# Editing a minibinder against a DUF1579 protein

How does a small protein hold on to a surface of strands and loops, where exposed backbone, charged side chains and hydrophobic patches lie side by side? Covering the hydrophobic parts releases water, but any polar group buried along the way needs a new partner. That is the problem posed by this site on a DUF1579 domain-containing protein from Sphaerotilaceae.

Target sequence: MQRRTALTTALGATLTATLPGVARALYDPRPHPWLAAAVGAWAGTLTYLDWSRPDTRVTLPCQLSVSLAAPQELALFFEFDDGPGKRVYSYERMAFDFAAQALVWSTGIAKPGTSQHRITRAEAGGEGSQIAFERAVDDRIDRHVLAVGPKTLAWSKTEHAASGTATLRNAYALQRVGS

Starting binder, 72 residues: MSEKEYKSIQVTFKDKNGESLNVYIFYTDENNPDRDEIKQFVADIDSKKSAEELIEYLKKLREEKGLDFRIR

Co-folded model of the target and the binder:
């Protein structure tokens, strides 16, 4: 009985003392140059393959607002126009760790989908930035390219099957609004 | 003349490969679908074959009740 009480107290104290300090020490509050380029309001289109109609591409109007949720974490708010009276909204988070070359991407607010990606290229230039990232799923590799300039944002996802077939799944073509 | 707004049910599921897919079902007050049945279909998906069964179920809802849907 005495050992359980002592162990419980020690574990509780250790967890409490560790979490707050570690979180604060791990980040720089200044935005990464790539993240700074992406912040803003964007409008254009999403073209995608609907899973219920895999041979048919759908193009719809799309708006995207990008903000910083944390120094290396983006908050993305999408509006999709799926036709008259059919508006769809999506809130997503992208948490970057450029030192570890890792990205954790969370979709949805009520039932978040979370996926981990490896950053394969990250460049920031005077007029824009490009980041490439990927996730291996069994024999398939899903590759993303997110290219952000002063006036444009292009984001594609291509599925590379083990057979060598490449399928463009998603393509955003957006222009900056209000700048 | 009043114009009806569609409401949506938005659920996310993972297929057997860990791909997150979003199902958006558009309905009105007159054809509100059985939420528990949809949730059961989504919860049981663990393969591409199960996703095809959900698609067929949604097509039946569209035919019988006039619901529309997207999966992306």
């Amino acid at each position: 009985m005495q050992r359980r009480t002592a162990l419980t107290t020690a574990l509780g104290a250790t967890l409490t003392a560790t979490l707050p300090g570690v979180a604060r020490a791990l980040y720089d509050p200044r935005p990464h140059p790539w993240l700074a380029a992406a912040v803003g309001a964007w409008a254009g289109t999403l073209t995608y393959l609907d899973w219920s109609r895999p041979d048919t591409r759908v193009t719809l109007p799309c708006q995207l607002s990008v903000s910083l949720a944390a120094p290396q974490e983006l908050a993305l708010f999408f509006e999709f126009d799926d036709g008259p009276g059919k508006r769809v909204y999506s809130y997503e988070r992208m948490a970057f760790d450029f030192a570890a070359q890792a990205l954790v991407w969370s979709t949805g607010i009520a039932k978040p989908g979370t996926s981990q990606h490896r950053i394969t290229r990250a460049e920031a230039g005077g007029e824009g930035s490009q980041i490439a990232f990927e996730r291996a799923v069994d024999d398939r590799i899903d590759r993303h390219v997110l290219a952000v300039g002063p006036k444009t944002l292009a984001w594609s996802k291509t599925e590379h099957a083990a057979s060598g077939t490449a399928t463009l799944r998603n393509a955003y073509a957006l222009q900056r609004v209000g700048s | 003349m009043s114009e009806k707004e569609y409401k949506s049910i938005q659920v996310t599921f993972k297929d057997k490969n860990g791909e997150s897919l979003n199902v958006y079902i558009f309905y009105t007050d007159e054809n509100n679908p059985d939420r528990d049945e949809i949730k059961q279909f989504v919860a049981d998906i663990d393969s591409k074959k199960s996703a095809e069964e959900l698609i067929e179920y949604l097509k039946k809802l569209r035919e019988e009740k006039g619901l529309d849907f997207r999966i992306r």

All structures and outcomes here are computed, and none is measured. Each step edits the template, meaning the best design so far, and is compared with it. Residues belong to the binder unless marked as the target's.

## E5A/Y24H

What happens with alanine at loop position 5 and histidine at position 24 in the second strand?

The variant is far less likely to bind, by the model. In the template, E5 only grazes target G85, while Y24 rests on target V88. Histidine's smaller, more polar ring may cover that valine poorly, but the variant has no reliable pose and the two edits cannot be separated.

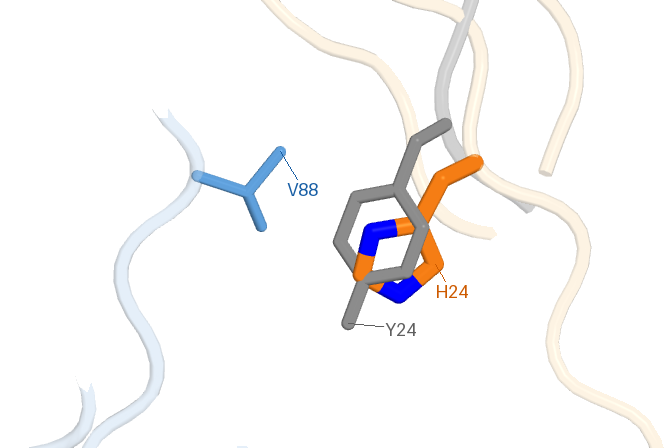
Y24H is overlaid on the template's pose near target V88, with the old side chain gray, the new one orange and target residues blue. In every panel, a dashed line is a polar contact in that particular model; the discussion ignores those that don't recur across predictions.

## Y24M

How does methionine alone fare at position 24?

It is predicted to impair binding severely, and the starting design remains the template. Methionine could in principle pack against target V88, yet the model finds no convincing placement. Hydrophobicity alone seems insufficient here, and tyrosine's broad ring or its hydroxyl may be needed.

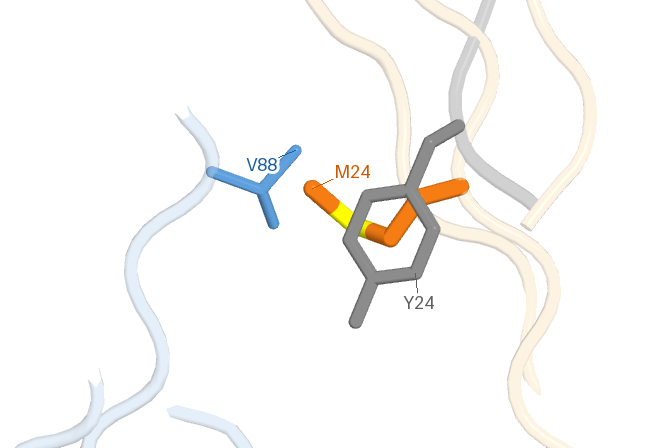
Y24M is overlaid on the template's pose beside target V88.

## F69Y

What does adding a hydroxyl to F69, in the third strand, do?

The model makes this variant more likely to bind, and it becomes the template. Both rings lie against target S52. A hydroxyl plausibly suits a small polar neighbor like serine, though the contact itself is unchanged and does not explain the gain.

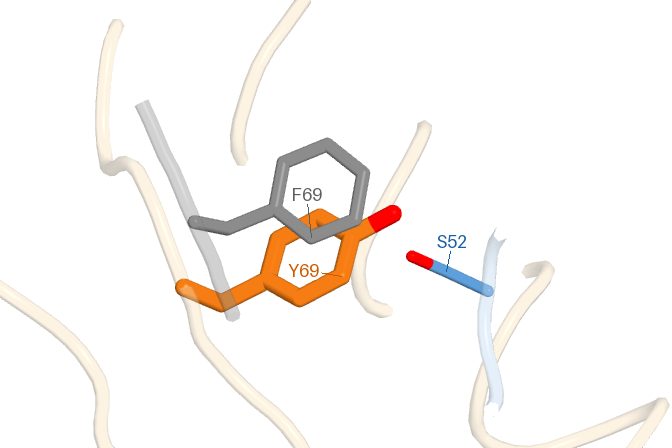
F69Y is shown with target S52.

## S20Q/F26L

What follows from glutamine at 20 and leucine at 26, both in the second strand?

The pair is predicted to improve binding greatly, and both edits are carried forward. S20 only brushes target R135, whereas Q20 reaches lightly toward target W105, T107 and G113 through S115 as well. F26 lies across target D82, K86 and V88, while the smaller L26 settles on V88.

Elsewhere, Q10 gains a hydrogen bond to the backbone of target Y91, along with packing and a backbone pairing with target I109. The edits may let the first strand seat more closely, but neither can be credited alone.

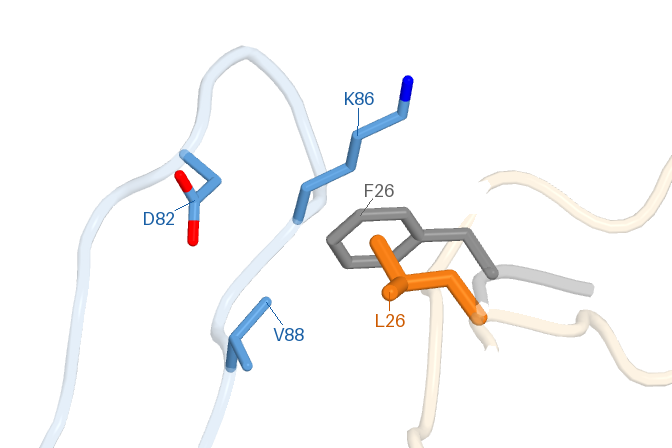
F26L is shown with target D82, K86 and V88.

## T12H

What is the effect of histidine in place of T12, in the first strand?

Binding is predicted to be greatly impaired, so the template stands. T12 hydrogen-bonds to the backbone of target T107, G108, K111 and G113, pairs its own backbone with K111 and packs on G113. With histidine, no dependable pose emerges. A small side chain bearing a hydroxyl probably fits this loop in a way that a ring cannot.

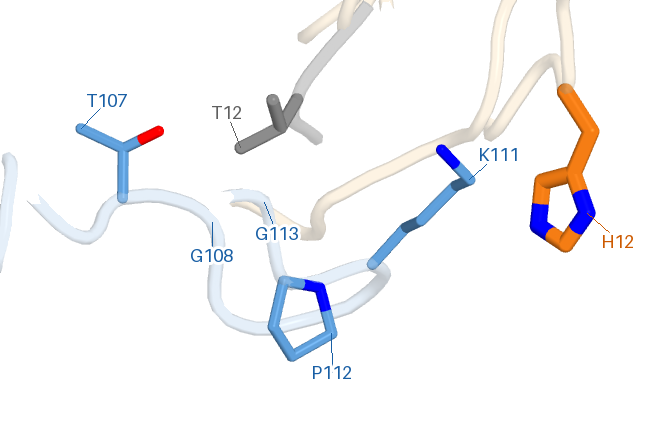
T12H is overlaid on the template's pose at target T107, G108 and K111 through G113.

## T12P/Y69F

And if position 12 takes proline while 69 returns to phenylalanine?

By the model, the result is much less likely to bind. Proline has neither the hydroxyl nor the backbone NH that threonine offers the target loop. Phenylalanine cannot make the hydrogen bond that Y69 forms with target S52 in the current template. Both losses could contribute, but the pose is too uncertain to tell.

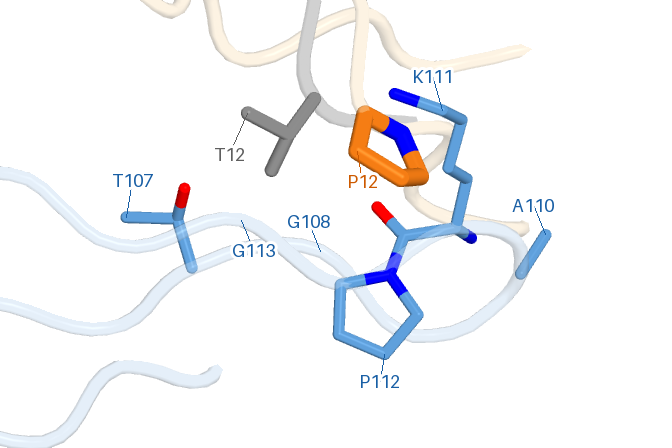
T12P is overlaid on the template's pose at target T107, G108 and A110 through G113.

## I55M/R72K

How does the binder respond to methionine at 55, in the second helix, and lysine at its last position?

The predicted effect is a large impairment of binding. I55 packs against target W51 and S52. R72 lies on target Y48 and F80 and forms a salt bridge with target D82. Lysine keeps the charge but lacks arginine's flat end, which suits aromatic neighbors, and methionine is more flexible than isoleucine. Either could matter, since the variant cannot be placed with confidence.

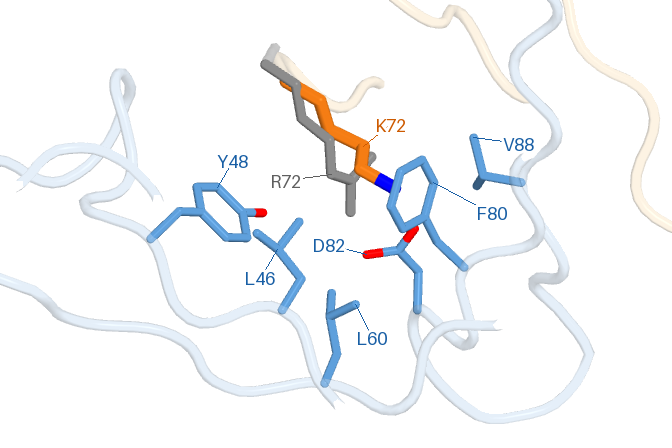
R72K is overlaid on the template's pose near target Y48, F80 and D82.

## D46E/Y69Q

What about glutamate at 46, in the first helix, with glutamine at 69?

This design is far less likely to bind, by the model, and it yields no trustworthy pose. D46 packs on target K111 and pairs with its charge, and a longer acid may sit differently. Glutamine could still hydrogen-bond to target S52, but it gives up the ring of Y69. Which edit does the harm is unresolved.

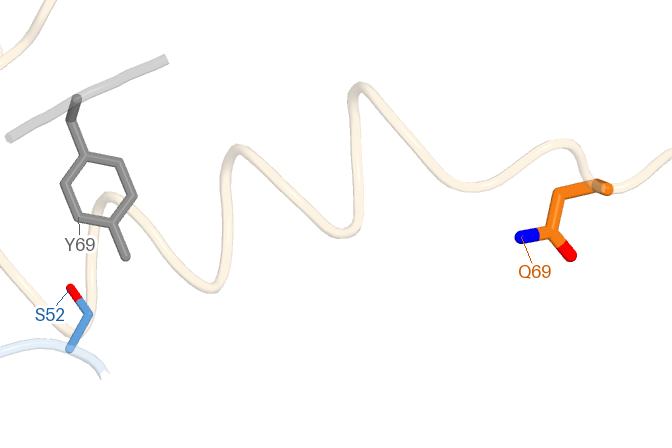
Y69Q is overlaid on the template's pose beside target S52.

## T12L/N17W

What comes of leucine at 12 together with tryptophan at loop position 17?

Together they are predicted to impair binding sharply, leaving the binder's position in doubt. Leucine brings more bulk and no hydroxyl to the target loop that T12 engages. N17 packs on target D138 and bonds to it backbone to backbone, an arrangement that a large ring might disturb.

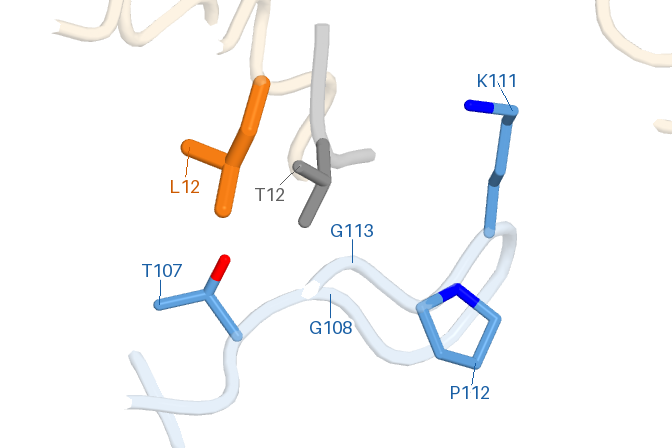
T12L is overlaid on the template's pose at target T107, G108 and K111 through G113.

## G18D/E19D

What do aspartates at 18 and 19, early in the second strand, do?

They make the design much less likely to bind, by the model. The backbone of G18 hydrogen-bonds to target R135. E19 packs on target W51 and V137 and forms a salt bridge with target R140, despite the like charge of target D142 nearby. No firm pose survives, perhaps because position 18 loses glycine's freedom or because the shorter acid at 19 falls short of R140.

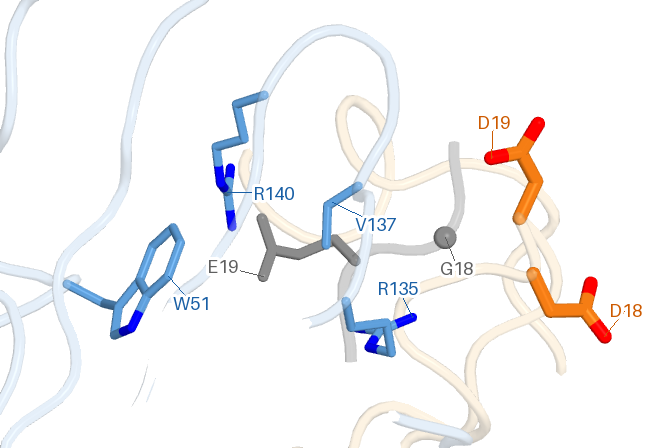
G18D/E19D is overlaid on the template's pose near target W51, R135, V137 and R140.

## E5K/Y24E

How does the design fare with lysine at 5 and glutamate at 24?

The model predicts heavily impaired binding, with no clear docking position. E5 is still marginal beside target G85, but Y24 now packs on target V88 and S90 and hydrogen-bonds to S90. Putting a charge against valine is the likelier cost, given that position 24 is also sensitive when edited alone.

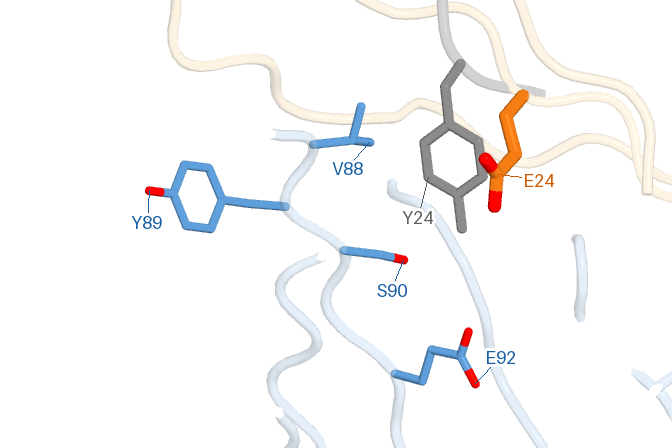
Y24E is shown with target V88, Y89, S90 and E92.

## L21M/R70N

What happens when L21, in the second strand, becomes methionine and R70, in the third, becomes asparagine?

The binder becomes far less likely to bind, by the model. L21 rests on target W51. R70 packs on target D82, bonds to its backbone and pairs with its charge, although it also sits near the positive target K86. Short, neutral asparagine cannot keep that salt bridge, and methionine may fit the tryptophan differently. Without a credible pose, both remain suspects.

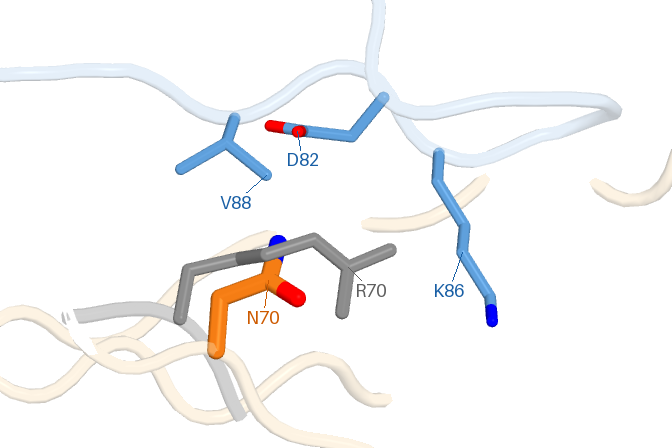
R70N is overlaid on the template's pose near target D82, K86 and V88.

## T12D/R70A

What is the result of aspartate at 12 and alanine at 70?

A steep impairment of binding is predicted, and the model settles on no pose. Aspartate is small and polar, but its charged side chain cannot donate hydrogen bonds to the target's backbone carbonyls as threonine can. Alanine also removes the salt bridge to target D82, so two separate anchors are altered at once.

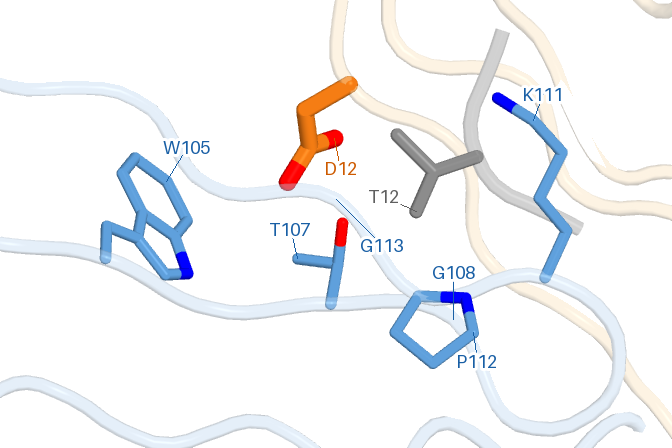
T12D is overlaid on the template's pose near target W105, T107, G108 and K111 through G113.

## V11I/Y24H

How does histidine at 24 do alongside isoleucine at 11, in the first strand?

This combination is much less likely to bind, by the model. V11 packs on target K111, whereas I11 only skims target Y89. H24 holds no consistent contact where Y24 meets target V88 and S90. Q10 also loses its hold on target S90, and N22 its hydrogen bond to target T107. The binder appears to shift as a whole, and neither edit can be singled out.

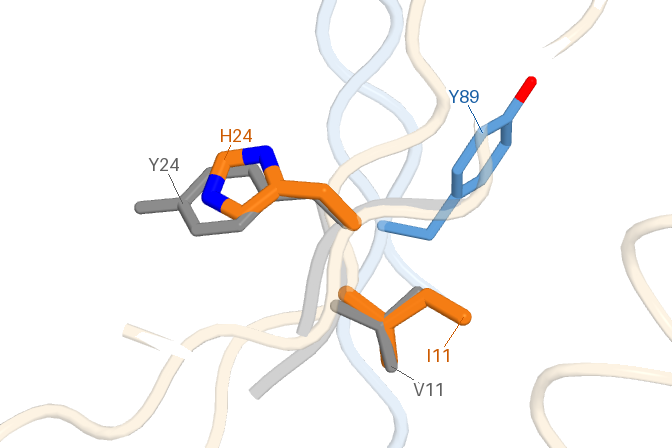
V11I/Y24H is shown near target Y89, with the old binder overlaid on the new pose.

## V42I/A51P

What do isoleucine at 42, in the first helix, and proline at 51, in the second, bring?

They are predicted to improve binding, and the variant becomes the template. V42 packs only on target K111, while the larger I42 also reaches target A110. P51 rests against target W51, as A51 does. D46 stops packing on target K111 but keeps its salt bridge. Fuller cover of the loop or proline's ring against tryptophan could each explain the gain.

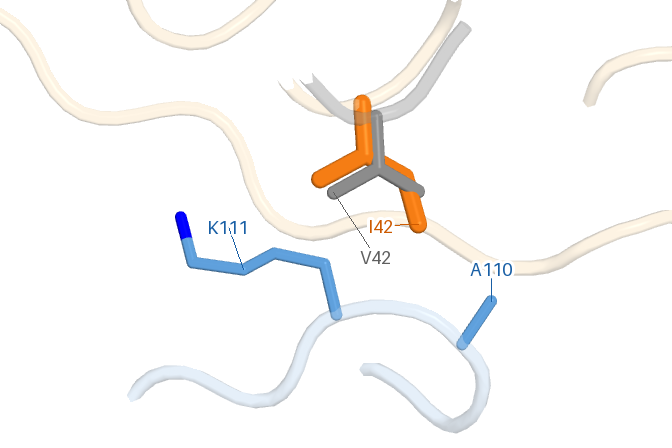
V42I is shown with target A110 and K111.

## Q10I/I55H

What if Q10, in the first strand, becomes isoleucine and I55 becomes histidine?

The model rates the variant far less likely to bind. Q10 hydrogen-bonds to target S90 and the backbone of target Y91, and pairs its own backbone with target I109 and A110. I10, with no polar tip, merely brushes target Y89. H55 makes no lasting contact in place of the packing on target W51 and S52. T12 also loses its bond to target G108, and E19 leaves target V137, suggesting that the disruption spreads.

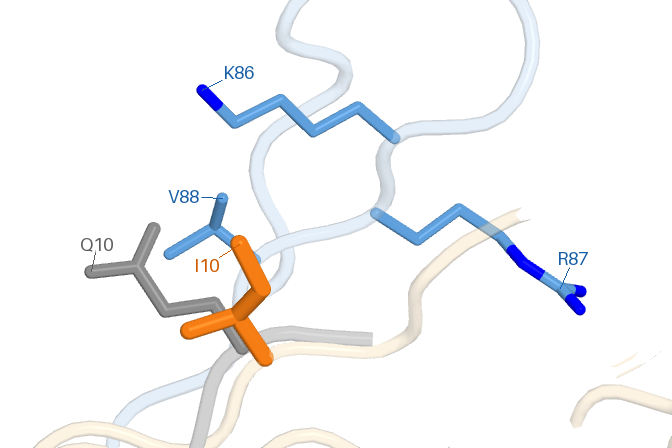
Q10I is shown near target K86, R87 and V88, with the old binder overlaid on the new pose.

## E19S/I55R

What follows from serine at 19 and arginine at 55?

These edits are predicted to impair binding, though less drastically, and the template is kept. S19 only grazes target R135 and V137. It escapes the like charge of target D142 but gives up the salt bridge to target R140. R55 keeps the contact with target S52 but loses target W51, and Y69 no longer hydrogen-bonds to S52. These losses plausibly outweigh the relief from repulsion.

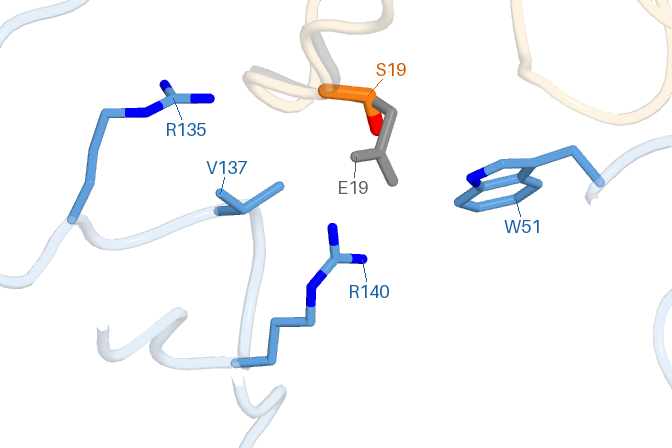
E19S is shown with target W51, R135, V137 and R140.

## The resulting design

The best design overall carries S20Q/F26L/V42I/A51P/F69Y. By the model, it is far more likely to bind than the start, and its interface is confidently predicted.

Final sequence: MSEKEYKSIQVTFKDKNGEQLNVYILYTDENNPDRDEIKQFIADIDSKKSPEELIEYLKKLREEKGLDYRIR

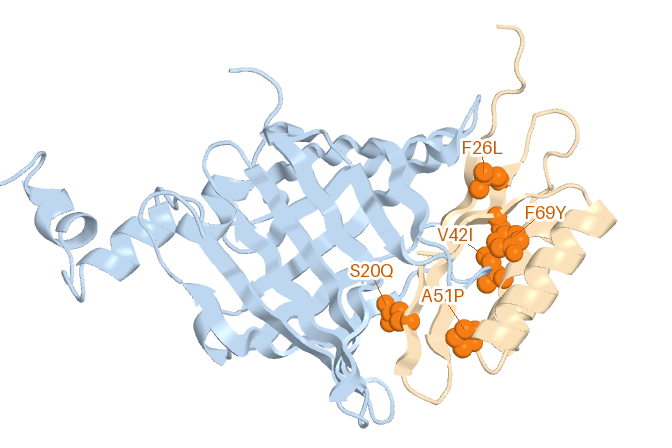
The final complex is shown with the target pale blue, the binder pale orange and side chains that differ from the start as orange spheres.

## What this target wants

The predictions favor small, precise polar groups against the target's backbone. Threonine at 12 engages the target loop from T107 to G113, and glutamine at 10 reaches target S90 and Y91. They also favor tyrosine at 24, over target V88 and S90, and at 69, beside target S52. The single edits at 12, 24 and 69 give the clearest evidence.

With support only from paired edits, the model prefers compact hydrophobic side chains: L21, P51 and I55 around target W51, L26 on target V88, and I42 on target A110 and K111. Q20 accompanies L26 in the largest gain. The favored charges complement the target's, with R70 and R72 at target D82, E19 at target R140 and D46 at target K111.

The predictions argue against bulk, charge or proline at 12, replacing the tyrosine at 24, polar side chains at 55, and shortening the residues that form salt bridges. Even swaps that preserve charge or hydrophobicity appear in variants with sharply impaired predicted binding, so shape and reach seem to matter as much as chemical class.